Scientist: What surface of the target does this nanobody cover?

Colleague: The target is a phytochelatin synthase family protein from Mesorhizobium, possibly just one domain. The binder covers a largely hydrophobic stretch of strands, bordered by loops with polar and charged residues. All structures and outcomes here are computed, and none has been tested experimentally.

Scientist: The target sequence is MNLGVKAEFHHADTIDVSKLRQLIKDTLADPSKRLIINYTRQAIGQNGAGHVSPIGAYDAETDRALVLDVAKYKYPPVWMTLADLYRAINTIDSSSNKARGIIVVTK

The starting nanobody, numbered sequentially rather than by an antibody scheme, is DVQLVESGGGVVQPGGSLRLSCVASGYPVSLLIVGWYRQAPGKEREKVAHIDPFGGIDYADSAKGRFTISRDESKNTVYLQMNSLRPEDTAAYYCRADNVLENLDYWGQGTLVTVSS

Here is the predicted structure of the unmutated complex.
């Protein structure tokens, strides 16, 4: 908004896996856009509750997205199928009482 | 470039309250993980609380029930409301902002909180 950065928030309870795939593919194809997700680490077998990470890549042949862990390198980057990713973001964050989701950031 | 300016520190008696402010410039606080850290003399800096772009909040055990983090996007500001203060809360308090998209973090200069009888 002010500060030259725009954001689109997509709560997971308002989209499905097909829409998630569309958002990821479209965002990664546009160099002016970036994507961050909010997910539960438990859904990918990691310790800890919620986490916020960018998505760095998409592989159409395996339908996977690369989740980048920025929490002081506690875990390596993880390729997740979009089905697993959707399950990880389609959870309620008890601290906010909102479904987790994704934000598309445009510069 | 992101800049963070803390304010609101001071000297209070045990049981008192203070509200710390962290005003950001250069980037929307709503797209940063913004948190409060503190460092008492002779101790390591420790996390107190943070708020993320999705509104998720995390508190250190020492802060739970006594401190509240909040965000006012119209002022590009994050607050730490500190209630029921104790002498062990005496520290320099720092605002930190993480831009996960750029893998960059930023620190403020700090604001001093002293709790003494």
């Amino acid at each position: 908004m002010n500060l030259g950065v725009k954001a689109e928030f997509h709560h997971a309870d308002t989209i499905d896996v097909s829409k998630l795939r569309q958002l990821i593919k479209d965002t990664l194809a546009d160099p002016s856009k970036r994507l961050i997700i909010n997910y539960t680490r438990q859904a990918i077998g990691q310790n800890g509750a919620g986490h916020v990470s960018p998505i760095g890549a998409y592989d159409a042949e395996t339908d996977r997205a690369l989740v980048l862990d920025v929490a002081k390198y506690k875990y390596p980057p993880v390729w997740m199928t979009l089905a697993d990713l959707y399950r990880a973001i389609n959870t309620i964050d008890s601290s906010s009482n909102k479904a987790r989701g994704i934000i598309v950031v445009t510069k | 470039d992101v800049q963070l300016v803390e304010s609101g520190g001071g000297v209070v008696q045990p049981g008192g309250s203070l509200r710390l402010s962290c005003v950001a410039s250069g980037y929307p606080v709503s797209l940063l993980i913004v948190g409060w850290y503190r460092q008492a003399p002779g101790k390591e800096r420790e996390k107190v609380a943070h708020i993320d772009p999705f509104g998720g909040i995390d508190y250190a055990d020492s802060a739970k029930g006594r401190f509240t983090i909040s965000r006012d996007e119209s002022k590009n500001t994050v607050y730490l409301q500190m209630n029921s203060l104790r002498p062990e809360d005496t520290a320099a308090y720092y605002c930190r902002a993480d831009n996960v998209l750029e893998n960059l973090d930023y620190w403020g200069q700090g604001t001093l909180v002293t709790v003494s009888s």

Each trial modifies the best design so far, the template. The first is D52N+F54G, in CDR2. The binder's Asp52 lies against target Val52, near the like-charged Asp93, and its Phe54 contacts target Phe9, Asn38, Ile103 and their neighbors. Would the variant bind weaker or stronger than the template?

Colleague: Weaker, the prediction says. Asn52 keeps the contact without the charge, but Gly54 only grazes target Phe9 and Ile103. Losing the ring probably outweighs any relief from repulsion.

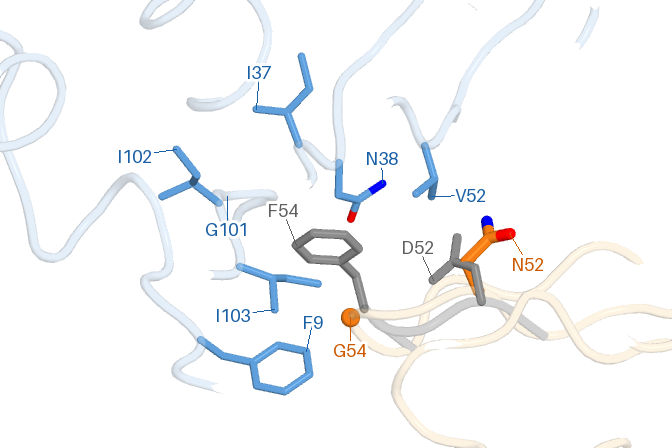
D52N+F54G near target Phe9, Val52 and Ile103, with old side chains gray, new ones orange and target residues blue. The close-ups each come from a single predicted structure, whose polar contacts are dashed; the discussion ignores those that don't recur across predictions.

Scientist: Next is F54Y+I57E+N103D. Besides that ring, it changes the binder's Ile57, whose backbone hydrogen-bonds to target Ser95, and Asn103, which brushes target Val70 and Tyr73. Is binding lost?

Colleague: Yes, predicted binding declines sharply. Yet Tyr54 hydrogen-bonds to the backbone of target His10 and Ile102, Glu57 keeps the Ser95 bond, and Asp103 pairs with target Lys72. These contacts don't explain the loss.

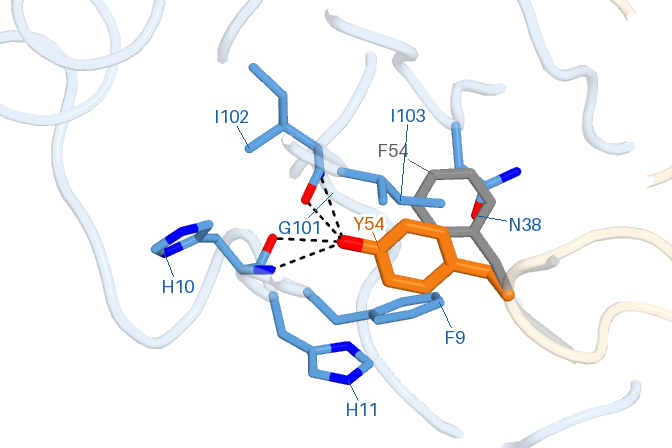
F54Y beside target Phe9, His10, His11 and Ile102.

Scientist: Quick sanity check on L31R+I57L, replacing the binder's Ile57 and its Leu31, which rests on target Val5, Ala7 and Val105: gain, loss, or wash?

Colleague: A large predicted loss, with no reliable placement of the binder. Arginine's charge probably suits that nonpolar patch badly, though the replacements aren't separated.

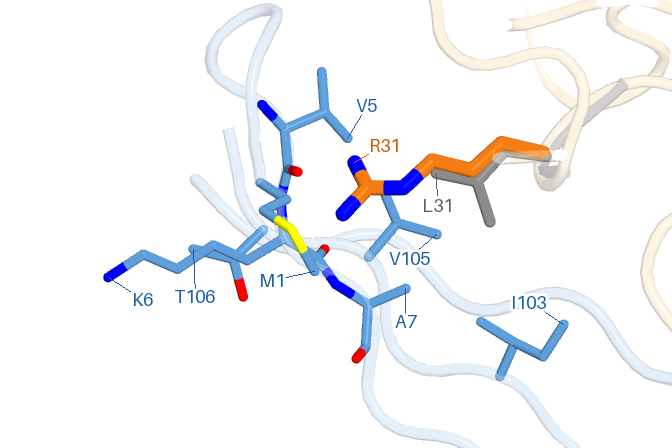
L31R, laid onto the earlier design's pose, near target Val5, Ala7 and Val105.

Scientist: In D52P+G55A, the binder gives up Asp52, on target Val52, and Gly55, which skims target Ser95 and Ser96. Does that make it stickier?

Colleague: No, less sticky in the model. Ala55 meets target Asp93 and forms a backbone hydrogen bond to Asn38, but the binder's Phe54 leaves target Ile36, Ile37 and Val52 while reaching His10. Stiffening the loop may displace the ring.

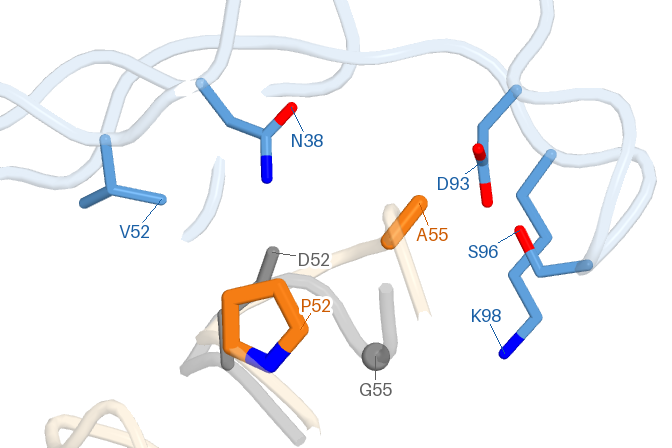
D52P+G55A near target Asn38, Val52 and Asp93.

Scientist: Take P28M+L31M+I57N. The binder's Pro28 sits on target Leu3 and Val5, Leu31 on the adjoining nonpolar patch, and Ile57 by target Ser95. Weaker or stronger?

Colleague: Much weaker, by the prediction, and no trustworthy pose emerges. Methionine is hydrophobic but flexible, so CDR1 may lose a shape it needs.

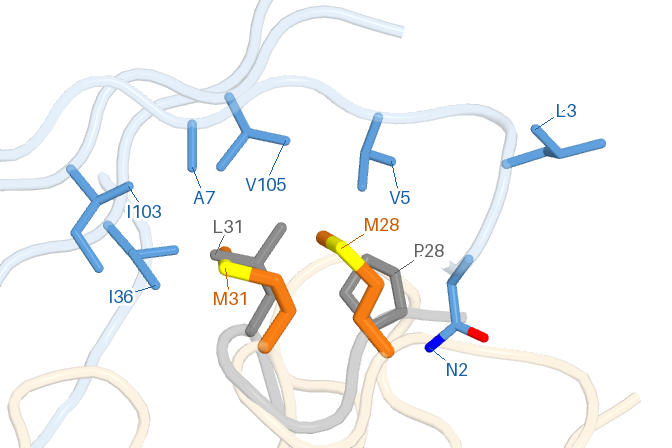
P28M+L31M near target Leu3, Val5, Ala7 and Val105.

Scientist: G26W+L101I changes the binder's Gly26, just brushing target Leu3, and Leu101 in CDR3, pressed against target Arg34, Ile36 and Val105. Is binding lost?

Colleague: Yes, computed binding falls steeply. Trp26 still hardly reaches Leu3, and Ile101 keeps all three partners, so the contacts offer no clear cause.

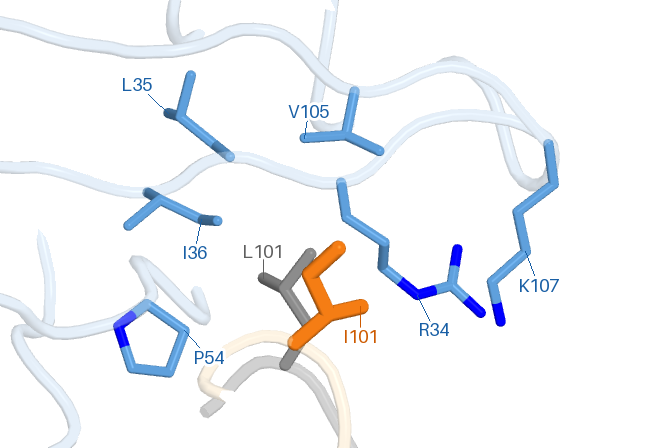
L101I beside target Arg34, Ile36 and Val105.

Scientist: F54D+G55P replaces the binder's ring on target Phe9 and Ile103, and its glycine by target Ser95 and Ser96. Gain, loss, or wash?

Colleague: A heavy predicted loss, without a dependable pose. Aspartate would put a charge on hydrophobic surface, and proline could distort the turn.

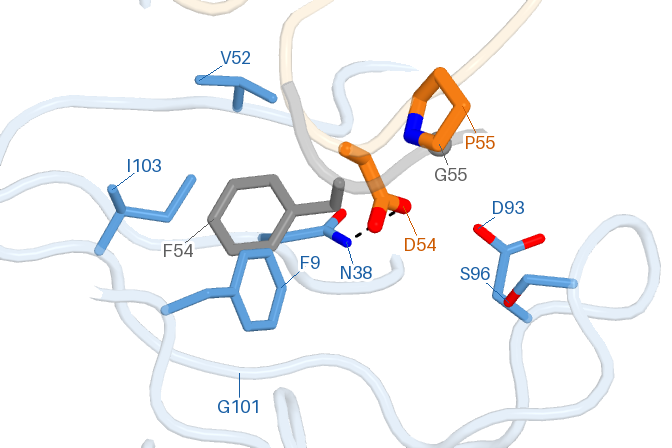
F54D+G55P near target Phe9, Asn38, Ser96 and Ile103.

Scientist: F54Y+I57T+N103I alters that ring again, plus the binder's Ile57 at target Ser95 and Asn103 near target Val70. Is it stickier?

Colleague: No, it's predicted to be far less sticky, and its placement is uncertain. Both tyrosine variants fare badly, which casts suspicion on the hydroxyl, but both also change positions 57 and 103.

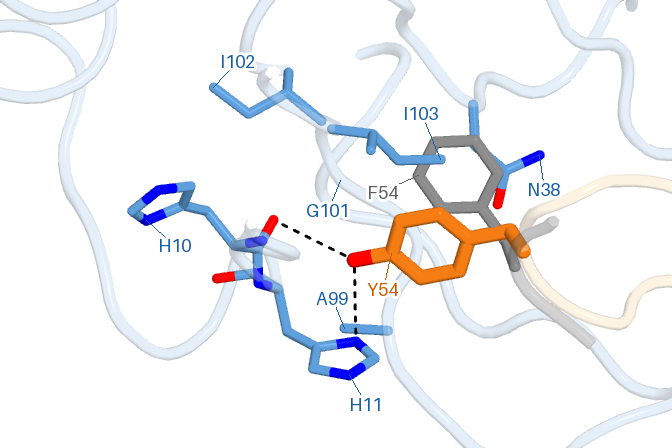
F54Y near target His10, His11, Asn38 and Ile103.

Scientist: Now G26T+S30R+I57H. The binder's Gly26 grazes target Leu3, Ser30 has no lasting contact, and Ile57 makes its backbone bond to target Ser95. Weaker or stronger?

Colleague: Stronger, the model predicts, so this becomes the template. His57 keeps that bond, adds another to Ser95's backbone and nestles against it. Arg30 lies on target Phe9, while Thr26 still only grazes Leu3. The added contacts plausibly help, even though the binder's Phe54 lets go of target Ile36 and Val52.

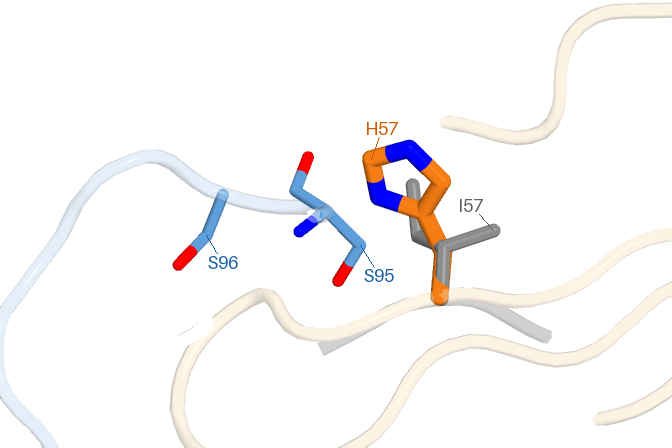
I57H beside target Ser95 and Ser96.

Scientist: In F54A+G55N, the binder's Phe54 starts against target Ile37, Asn38 and Gly101 through Ile103, with Gly55 skimming the target's serines. Is binding lost?

Colleague: Yes, predicted binding drops a long way. Ala54 touches only target Phe9 and Asn38, Asn55 adds nothing, and the binder's Arg30 comes off Phe9. A methyl group probably cannot fill the ring's space.

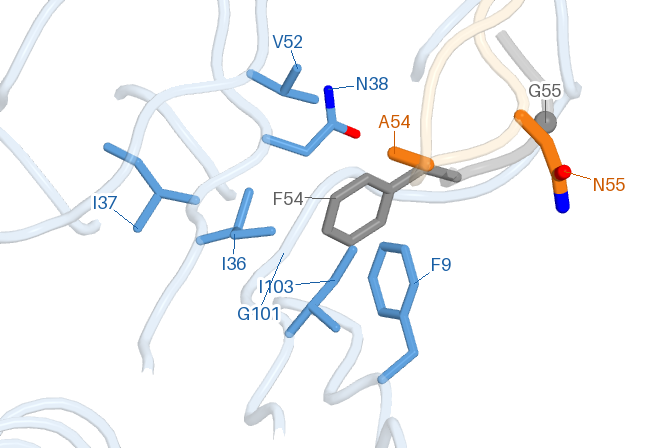
F54A+G55N near target Phe9, Asn38, Gly101 and Ile103.

Scientist: Consider D52L+N103D. The binder's Asp52 is on target Val52, close to Asp93, and Asn103 lightly touches target Val70. Gain, loss, or wash?

Colleague: A predicted gain, and both replacements are kept. Leu52 rests on Val52, joined by the binder's Ile33, while its Pro53 and Phe54 pick up target Phe9. His57 loses its extra bond, and Asp103 stays marginal. Leucine likely helps by removing repulsion while offering a hydrophobic partner, but it isn't tested alone.

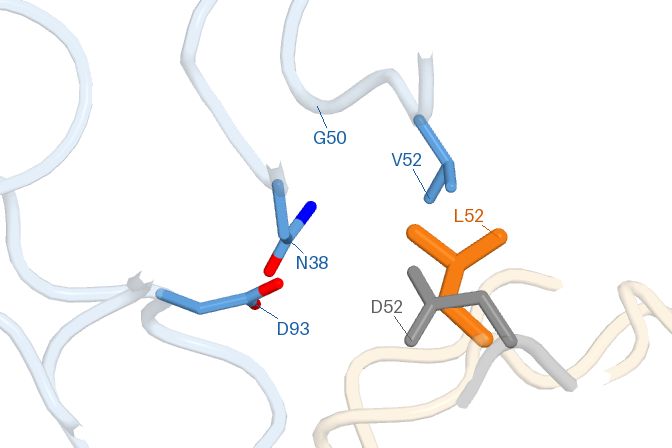
D52L near target Asn38, Val52 and Asp93.

Scientist: What about F54W+G56Q? The binder's Phe54 now covers target Phe9 through His11, Asn38 and Gly101 through Ile103, and Gly56 skirts target Asp93, Ser95 and Ser96. Stickier?

Colleague: No, far less sticky as modelled. Trp54 adds target Arg100 and Gln56 hydrogen-bonds to target Asn38, but the binder's Leu52 parts from Val52 and its Pro53 from Phe9. The extra bulk may push the loop out of place.

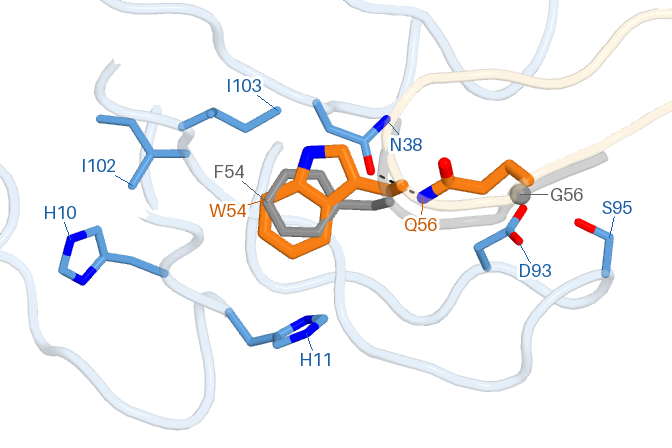
F54W+G56Q near target His10, His11, Asn38 and Asp93.

Scientist: L52G+V100T replaces the binder's Leu52, on target Val52, and Val100, seated among target Ile36, Val52, Pro54 and Val70. Weaker or stronger?

Colleague: Much weaker, the model suggests. Gly52 has no stable contact, and Thr100 only brushes those four residues. Threonine is shaped like valine but polar, so both replacements probably strip hydrophobic cover from this patch.

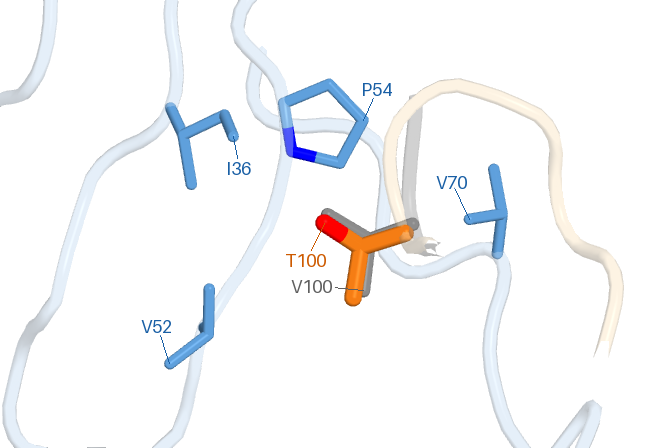
V100T among target Ile36, Val52, Pro54 and Val70.

Scientist: With P28V+L31M, the binder's Pro28 starts on target Asn2, Leu3 and Val5, and Leu31 on target Ala7, Phe9, Ile103 and Val105. Is binding lost?

Colleague: Yes, the predicted decline is large, and no pose is convincing. Both replacements are nonpolar, which suggests shape matters here too.

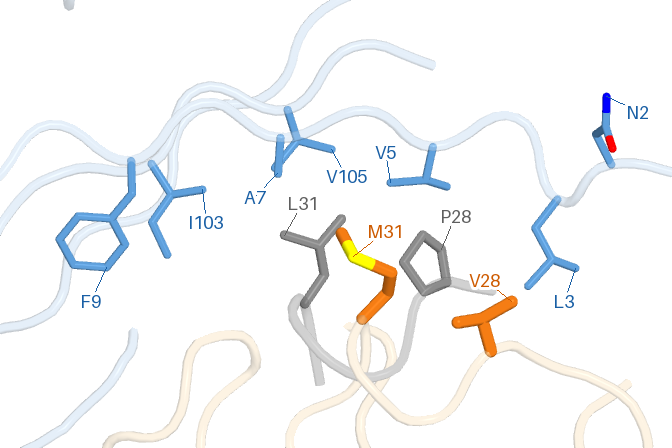
P28V+L31M near target Leu3, Val5, Ala7 and Phe9.

Scientist: Y27R+P28K+L31F changes the same pair on the same patch, plus the binder's Tyr27, which leans on target Val5. Gain, loss, or wash?

Colleague: A large computed loss. Arg27 finds no steady partner, Lys28 retains only Val5, and Phe31 shifts to target Ile36 and Val105. Two charges and a bulkier ring seem to spoil CDR1's fit.

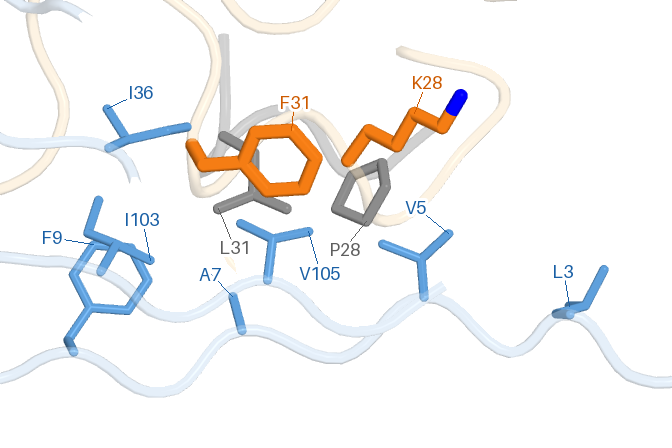
P28K+L31F near target Val5, Ile36 and Val105.

Scientist: Next, G55D+L104E. The binder's Gly55 skims target Ser95 and Ser96, and Leu104 has no regular contact. Does this make it stickier?

Colleague: Yes, stickier in the prediction, and it becomes the template. Asp55 forms a salt bridge with target Lys98, although the binder's Pro53 leaves Phe9. Glu104 makes no steady contact, so the charge pair is the likelier cause. Alanine, proline and asparagine at 55 couldn't supply one.

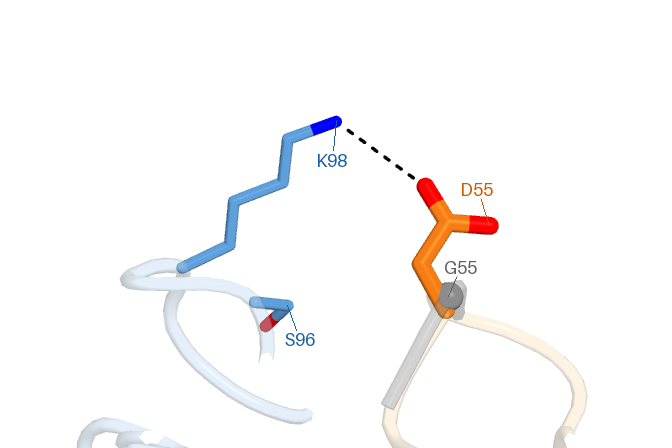
G55D beside target Ser96 and Lys98.

Scientist: Take R30F+L101I. The binder's Arg30 lies on target Phe9. Its Leu101 contacts target Arg34, Ile36 and Val105, with a backbone hydrogen bond to Arg34. Weaker or stronger?

Colleague: Weaker, as computed. Phe30 stays on Phe9, and Ile101 keeps its neighbors but not the bond. Both isoleucine variants fall behind, so branching next to the backbone may fit poorly, though neither isolates it.

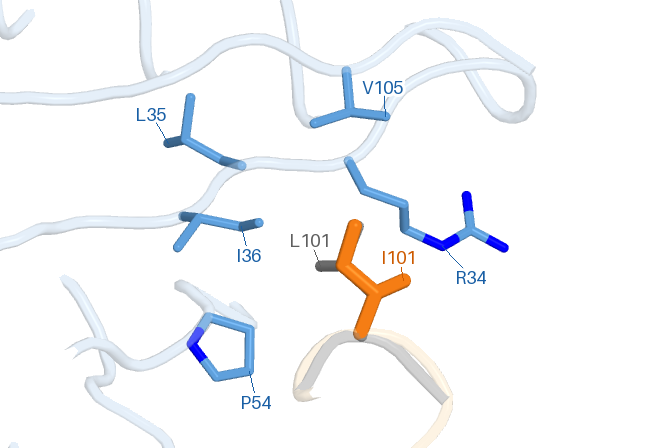
L101I near target Arg34, Ile36 and Val105.

Scientist: L101P+D103N replaces that same leucine at target Arg34, and the binder's Asp103, which in this template forms a salt bridge with target Lys72. Is binding lost?

Colleague: Yes, predicted binding declines. Pro101 loses Val105 and the backbone bond, and neutral Asn103 has no lasting contact. Either loss could account for it.

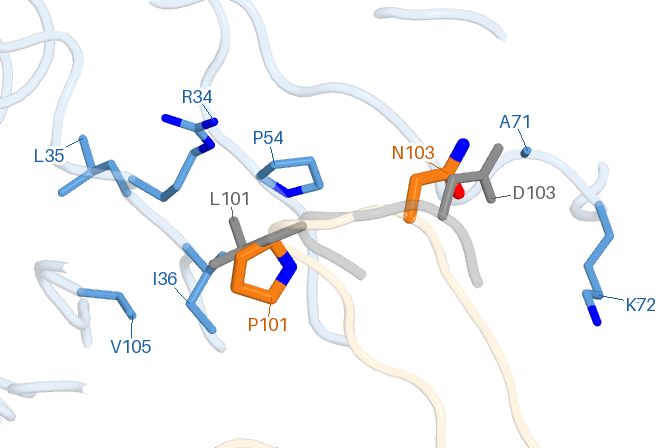
L101P+D103N near target Arg34, Lys72 and Val105.

Scientist: Which design comes out best overall?

Colleague: The one carrying G26T+S30R+D52L+G55D+I57H+N103D+L104E. It is predicted to bind far better than the start, with a confidently modelled interface.

Its sequence is DVQLVESGGGVVQPGGSLRLSCVASTYPVRLLIVGWYRQAPGKEREKVAHILPFDGHDYADSAKGRFTISRDESKNTVYLQMNSLRPEDTAAYYCRADNVLEDEDYWGQGTLVTVSS

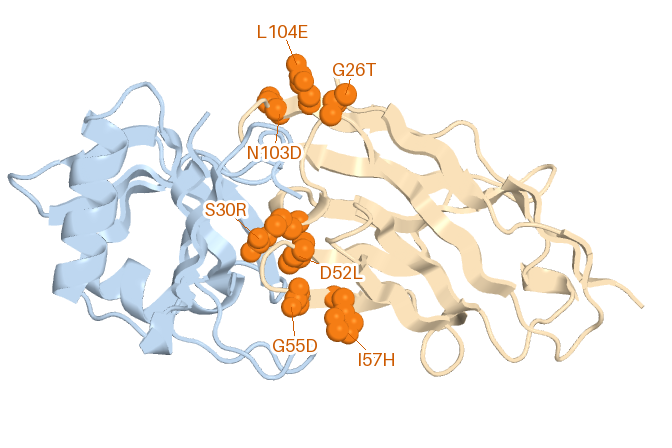
The whole final complex, with the target pale blue, the binder pale orange and side chains that differ from the start as orange spheres.

Scientist: So what does this target want from a binder?

Colleague: The predictions favor closely fitted hydrophobic side chains over its strands. In the binder, that means Phe54 against target Phe9 and Ile103; Tyr27, Pro28 and Leu31 along the stretch from target Leu3 to Phe9; Leu52 on target Val52; and Val100 and Leu101 around target Ile36. Toward the edges, they favor acidic residues at 55 and 103 facing target Lys98 and Lys72, histidine at 57 by target Ser95, and arginine at 30 over target Phe9.

They argue against shrinking or enlarging the ring at 54, putting charged or polar groups on the nonpolar patches, and assuming that similar residues are interchangeable at 28, 31 or 101. Extra hydrogen bonds don't guarantee a predicted gain. Because every trial combines replacements, these preferences for individual positions remain inferences.